The target is the SseB protein N-terminal domain-containing protein from Propionibacteriaceae.

Target sequence: MTAHHDHLLGDTNHEFAEDDGSAPDGLRDLMAAAGTGDQRAYLDAVVELCLSRLLVPIVSSGENLHPEGPDPDRHAEMSAVLLQQADGAKAMLAFTGVDALAAWNPKARPIPATLDRVAEAAVMSGAGTLLIDLQGPVPMALEEPLLTNLGRGRRLVRLEDGFGWLATRDEEAGENGAEPGHHHHDHDHEHH

Starting binder sequence: MLRISLELPKDLKAKDAKLVKDDDGNRYAVIEFEDGKELKIGLHKKEFENGFLVPGIKSANSLSVVVENENGEEQEFKVELE

In silico complex, binder last:
């Protein structure tokens, strides 16, 4: 009965405009397999999370008020909701779907974000753990050093016999590459 | 120039890389490894455009593809849309 059934997350013409708030297909099955303690299954779930949209909660606490008019700092809109343990350890919360979010807090509003942006927010908030769907249906935790890698704009990709890290960047901004990318390590390997 | 960087396990090396477009106009970077296997990377996944794909990469006609193994050995392929 929550109001989010009546609105798509991106009805304001965001890149998530067609997102109805449901969990990405197949994601929770992989997260369940990750929960069996099998490291390969865990990393397979991380690969899928890299291709998925997560929901970050906004809770109305007075500190989450948007600034005067349009928000000039988009990163300020992704307020991290953190759990803090007695020893000071912090975990950031995220959710695969509006059902999981509502199970945790039915008054929280969802903000869609990619995993790398969520991981960046976790690291910047001092959280060493990202807890996904902590109240169900399929809880999963991502921890360091995974969060730091993800937060740098990397995604995990599956290879036949392992995993690799993929990043993209634009080197046009005054970066002429005068050093052809082999300035110091080229003498140590075969090069093209 | 737009650049894709991939870090690989120690014993895996790339043999070739390509930038291709399928019949629907979707663009891919395809990395072929020395064992004959491939990694195909979609360059048009909108939901990740600022985290994993920079603006413009999904319409790029050329790319630099850099592959680095755990020993710091780099391979660079400059590729154009086929």
């Amino acid at each position: 009965m929550t109001a989010h059934h009546d609105h798509l997350l991106g009805d304001t013409n965001h890149e998530f405009a067609e997102d109805d708030g449901s969990a990405p297909d197949g994601l929770r099955d992989l997260m369940a397999a990750a929960g069996t303690g099998d490291q390969r299954a865990y990393l397979d779930a991380v690969v899928e999370l890299c291709l998925s949209r997560l929901l970050v909660p906004i809770v109305s606490s007075g500190e989450n008020l948007h600034p005067e008019g349009p928000d000039p700092d988009r990163h300020a809109e992704m307020s991290a909701v953190l759990l803090q343990q007695a020893d000071g350890a912090k975990a950031m919360l995220a959710f695969t779907g509006v059902d999981a979010l509502a199970a945790w807090n039915p008054k929280a509003r969802p903000i869609p974000a990619t995993l790398d942006r969520v991981a960046e927010a976790a690291v910047m908030s001092g959280a060493g753990t990202l807890l996904i769907d902590l109240q169900g249906p399929v809880p999963m935790a991502l921890e360091e050093p995974l969060l730091t890698n993800l937060g740098r704009g990397r995604r995990l990709v599956r290879l036949e016999d392992g995993f690799g890290w993929l990043a993209t960047r634009d080197e046009e901004a005054g970066e002429n590459g005068a050093e052809p990318g082999h300035h110091h390590h080229d003498h140590d390997h075969e090069h093209h | 120039m737009l650049r894709i960087s991939l870090e690989l396990p120690k014993d895996l090396k790339a043999k070739d890389a390509k930038l291709v477009k399928d019949d629907d106009g979707n663009r891919y970077a395809v990395i072929e490894f020395e064992d004959g296997k491939e990694l195909k990377i979609g360059l048009h996944k909108k939901e990740f455009e600022n985290g994993f794909l920079v603006p413009g990469i999904k319409s790029a006609n050329s790319l630099s593809v850099v592959v680095e193994n755990e020993n710091g050995e780099e391979q660079e392929f400059k590729v154009e849309l086929e």

All structures and outcomes here are computed predictions, and no binding has been measured.

Q: Round 1 makes the binder replacements I4R, L39I and E76V. How does it compare with the starting design, the first reference?

A: It ranks far lower, with no reliable placement on the target. In the reference, I4 and L39 sit on strands against the target's L166 and L159, while E76 has no steady contact. Arginine plausibly suits that hydrophobic patch poorly, but its effect is not isolated.

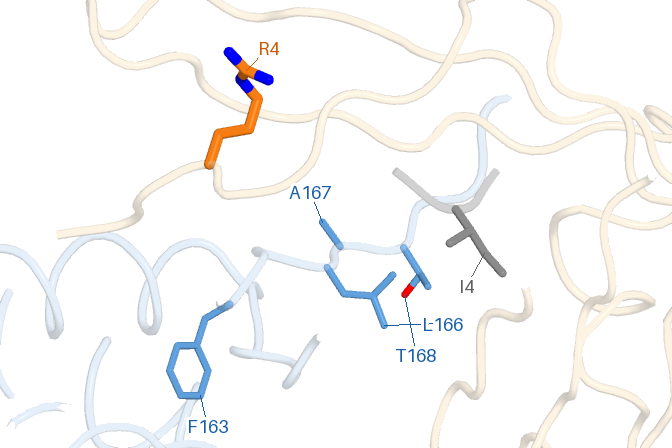
I4R overlaid on the reference pose near target L166, with the old side chain gray, the new one orange and target residues blue. Dashes in these pictures mark polar contacts in a single prediction; some don't hold up in repeat predictions, and the text doesn't count them.

Q: What do P55K and S64T do in round 2?

A: Predicted binding is greatly reduced, and the pose becomes uncertain. Neither loop residue P55 nor strand residue S64 steadily touches the target, so contacts do not explain this. Losing proline might loosen the loop.

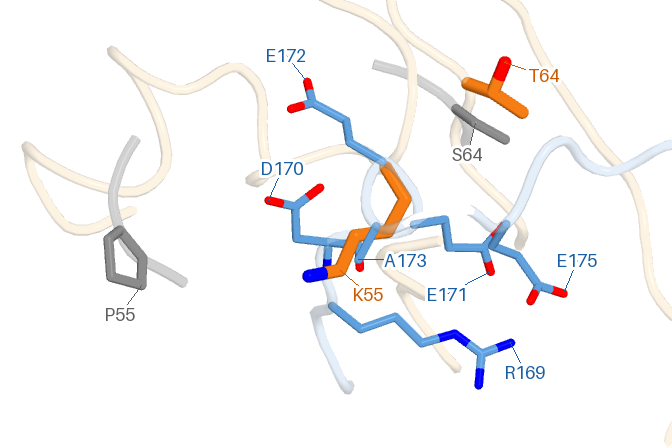
P55K and S64T overlaid on the reference pose near target R169, D170 and E171.

Q: How do P9L, Q75M and F77M fare in round 3?

A: The predicted effect is strongly negative, leaving no dependable complex. P9, just past the binder's first strand, rests on the target's L159, whereas Q75 and F77 lack steady contacts. Either the interface or the binder's own fold could be disturbed.

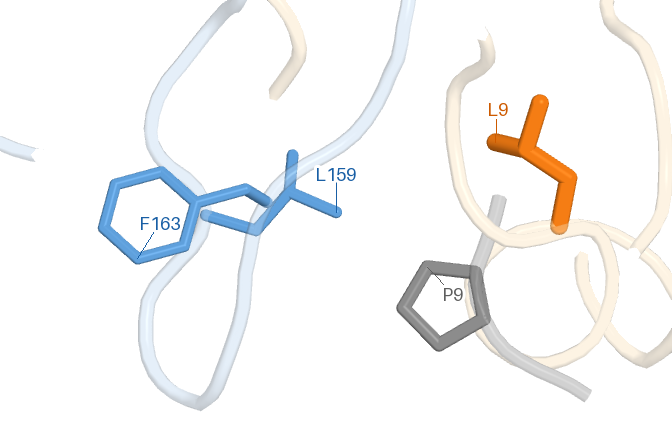
P9L overlaid on the reference pose beside target L159 and F163.

Q: Round 4 combines M1K, L2N and L6M. What follows?

A: The design ranks much lower and cannot be docked with confidence. In the reference, M1 makes a backbone hydrogen bond with the target's E171, while L2 and L6 lie against its D170 and L166. Losing the leucines may unsettle the first strand.

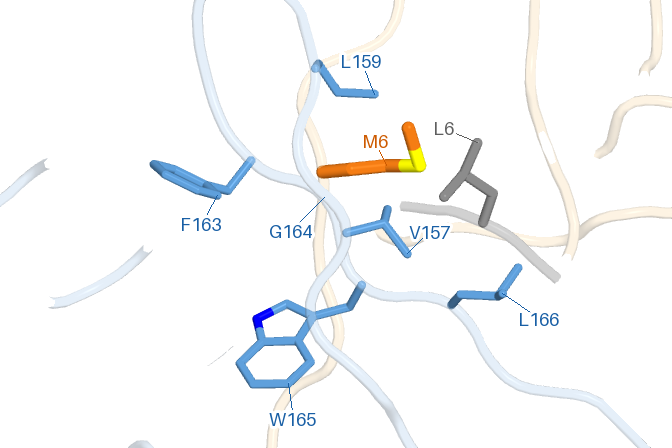
L6M overlaid on the reference pose near target V157, L159 and L166.

Q: What about M1E with V54H in round 5?

A: Predicted binding is sharply reduced, with no trustworthy pose. Glutamate would add negative charge near the target's E171, and histidine replaces a compact loop valine that touches the target's R169 and D170. Either could be responsible.

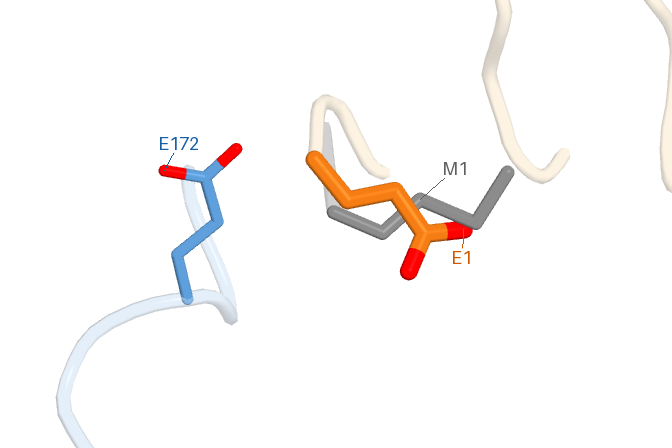
M1E overlaid on the reference pose beside target E172.

Q: Where does round 6, with E7F, N26D and F48Y, rank?

A: It ranks higher and becomes the reference. F7 gives up the salt bridge from E7 to the target's R154, but lies against R154 and W165 and keeps the backbone hydrogen bond to W165. Helix residue Y48 reaches the target's F16 and R53, where F48 had no steady contact. D26 has none either.

The pose shifts, with binder E38 gaining a backbone hydrogen bond to target E160 and binder V54 leaving target R169. The new aromatic contacts may help, though no single replacement can be credited.

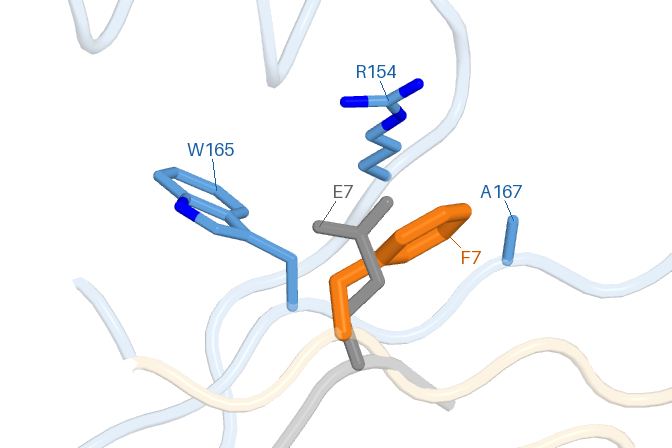
E7F beside target R154, W165 and A167.

Q: What is the effect of R3D alone in round 7?

A: The predicted effect is large and negative, and the placement becomes unreliable. R3, on the first strand, shares a backbone hydrogen bond with the target's R169 and a salt bridge with its E171. Aspartate would relieve the like-charge pairing with R169, but forfeiting the bridge and facing E171 with an acid apparently costs more.

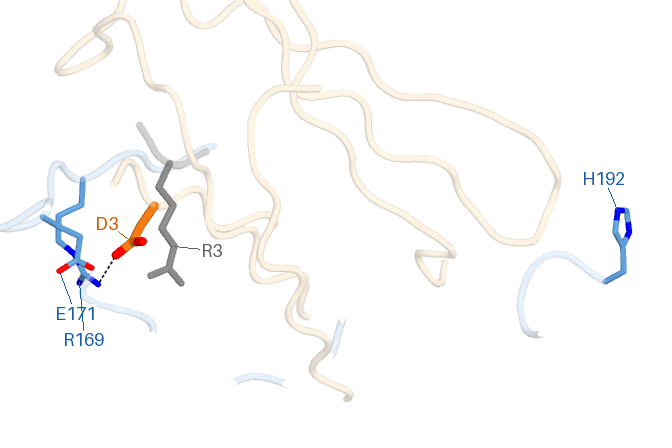
R3D near target R169 and E171.

Q: And K37L alone, in round 8?

A: This variant ranks far lower, with no convincing pose. Strand residue K37 contacts the target's acidic loop at E160 and D161, forming a salt bridge with D161. Leucine cannot pair with that charge, which probably explains the loss.

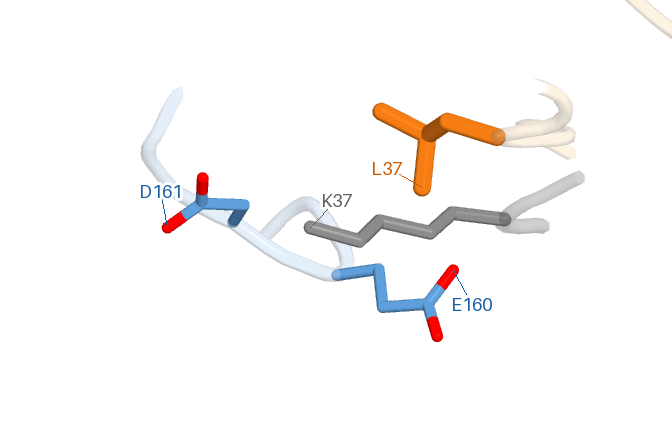
K37L beside target E160 and D161.

Q: Round 9 brings L6A, Y48I and F52K. What happens?

A: Predicted binding is heavily reduced, and no reliable complex emerges. In the reference, L6 touches the target's L166 and Y48 its F16 and R53. Loop residue F52 nestles among the target's C50, T114, D116, G153, R154 and R155. Lysine seems ill suited beside those arginines, but all three large side chains are lost together.

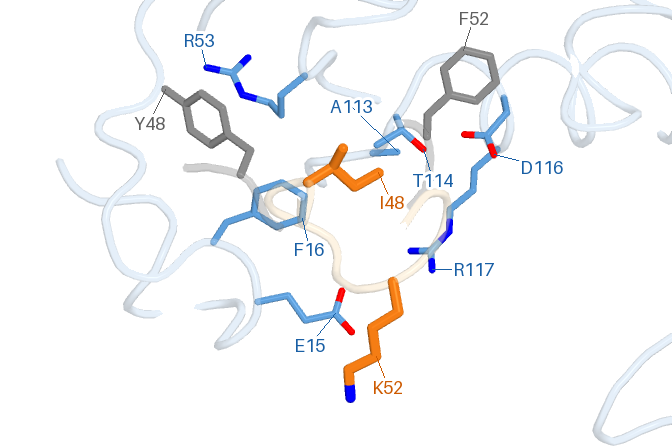
F52K and Y48I overlaid on the reference pose near target F16, R53, T114 and D116.

Q: How does round 10, pairing F7Y with N50I, turn out?

A: It ranks much lower, and its position on the target is uncertain. Tyrosine adds only a hydroxyl to the ring lying against the target's R154 and W165, and helix residue N50 has no steady contact. The contacts offer no clear explanation.

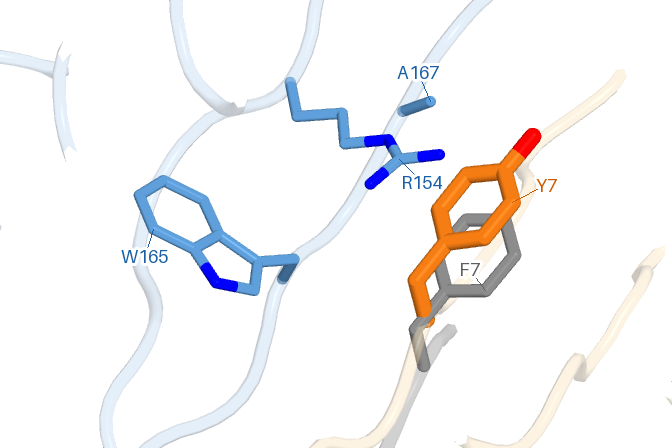
F7Y near target R154, W165 and A167.

Q: What does F7K do by itself in round 11?

A: The predicted effect is strongly negative, with no dependable pose. Lysine removes the ring from the target's R154 and W165 and brings positive charge toward R154. Since both glutamate and phenylalanine allow a docked complex, repulsion is a reasonable inference.

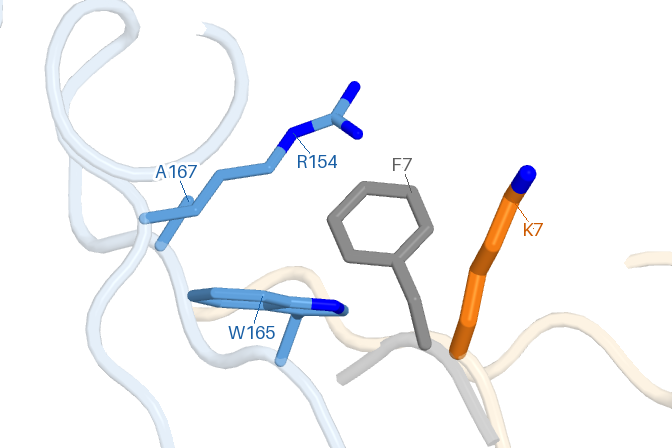
F7K overlaid on the reference pose near target R154 and W165.

Q: Round 12 makes the single replacement S5D. What is the result?

A: Predicted binding is improved, and this becomes the reference. Like serine, D5 makes a backbone hydrogen bond from the first strand to the target's A167, but it adds a salt bridge with R169. Binder R3 also settles against R169. The added charge pair probably drives the gain.

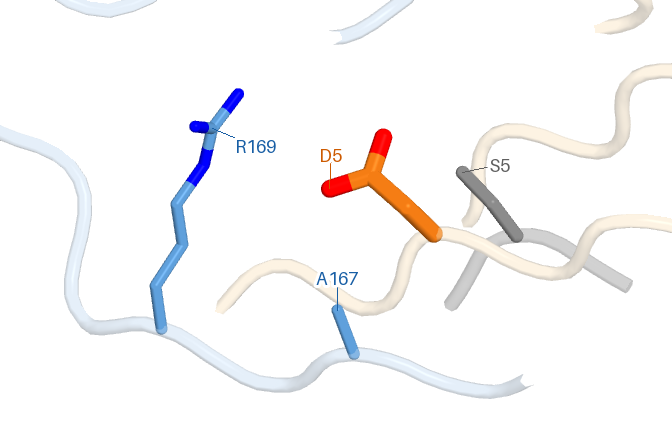
S5D beside target A167 and R169.

Q: What comes of M1P with S64T in round 13?

A: The design ranks higher, so both replacements carry forward into a new reference. P1 keeps the backbone hydrogen bond to the target's E171 and now rests against E171 and E172, while binder L8 gains contact with target L159. T64, like S64, has no steady contact, making proline the likelier but unproven contributor. Tolerance of T64 here also casts suspicion on P55K in round 2.

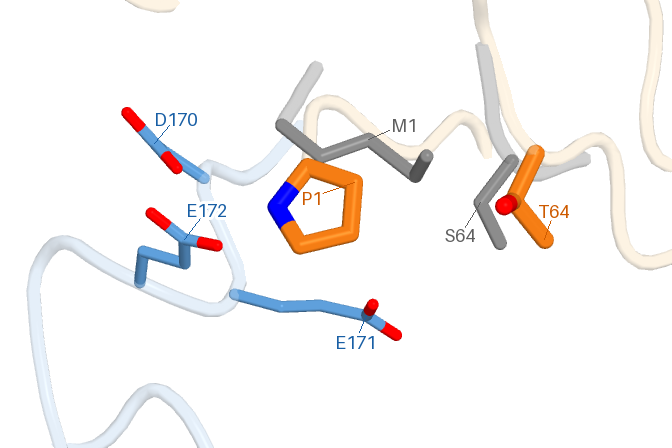
M1P and S64T with target D170, E171 and E172.

Q: How do E38R, F52M and L53A compare in round 14?

A: The predicted effect is negative, and the reference stays. R38 makes a backbone hydrogen bond to the target's E160, which E38 only grazes. However, M52 loses the contacts F52 has with target L115, L150 and G153, along with its backbone hydrogen bond to T168, and A53 loses the contact of L53 with T168.

The pose shifts, drawing binder V54 and I57 off target T168 and V54 off R169. The smaller side chains probably anchor this loop less well.

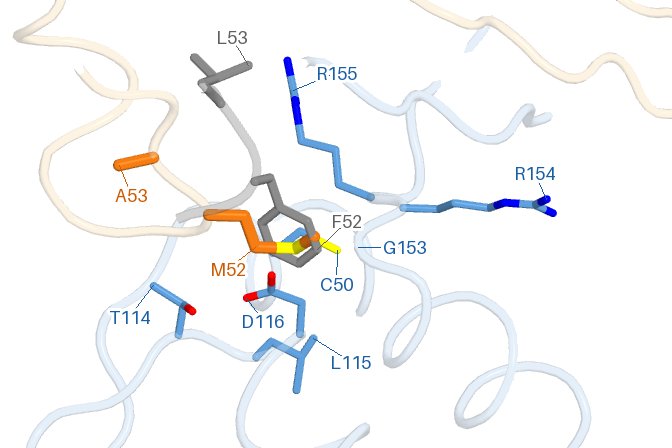
F52M and L53A near target C50, L115, D116, R154 and R155.

Q: What do P1Y, F7N and E38R yield in round 15?

A: Predicted binding is greatly reduced, with no credible placement. The replacements remove proline from beside the target's E171 and E172 and the aromatic ring from its R154 and W165. R38 allows a docked complex in round 14, so the other two are likelier causes.

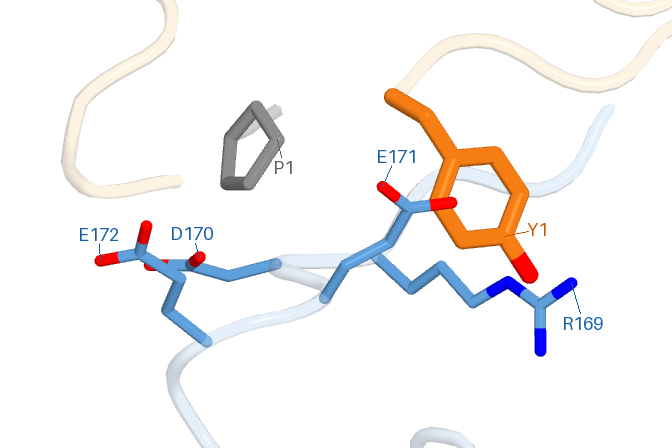
P1Y overlaid on the reference pose near target D170, E171 and E172.

The best design comes from round 13 and carries M1P, S5D, E7F, N26D, F48Y and S64T. It ranks far higher than the start, and its predicted interface is confident.

Final binder sequence: PLRIDLFLPKDLKAKDAKLVKDDDGDRYAVIEFEDGKELKIGLHKKEYENGFLVPGIKSANSLTVVVENENGEEQEFKVELE

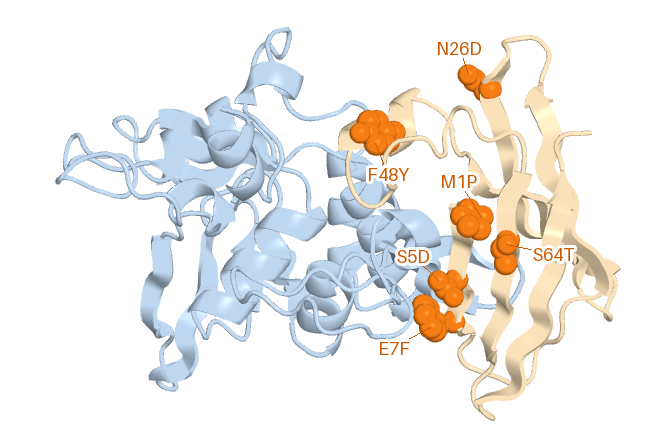
The final complex, with the target pale blue, the binder pale orange and changed side chains as orange spheres.

The predictions favor a binder whose first strand pairs backbone to backbone with the target's W165, A167, R169 and E171. Single replacements give the clearest guidance: arginine at binder position 3 for target E171, aspartate at 5 for R169, phenylalanine at 7 for R154 and W165, and lysine at 37 for D161.

With less certainty, they favor proline at binder position 1, hydrophobic I4 and I41 against target L166, and L8 and L39 against target L159. Binder F52 fills the site around target C50, L115 and L150, while binder L53, V54 and I57 cover target T168. The changes to avoid are an acid at 3, lysine at 7, loss of the charge at 37 and, probably, smaller side chains at 52 and 53.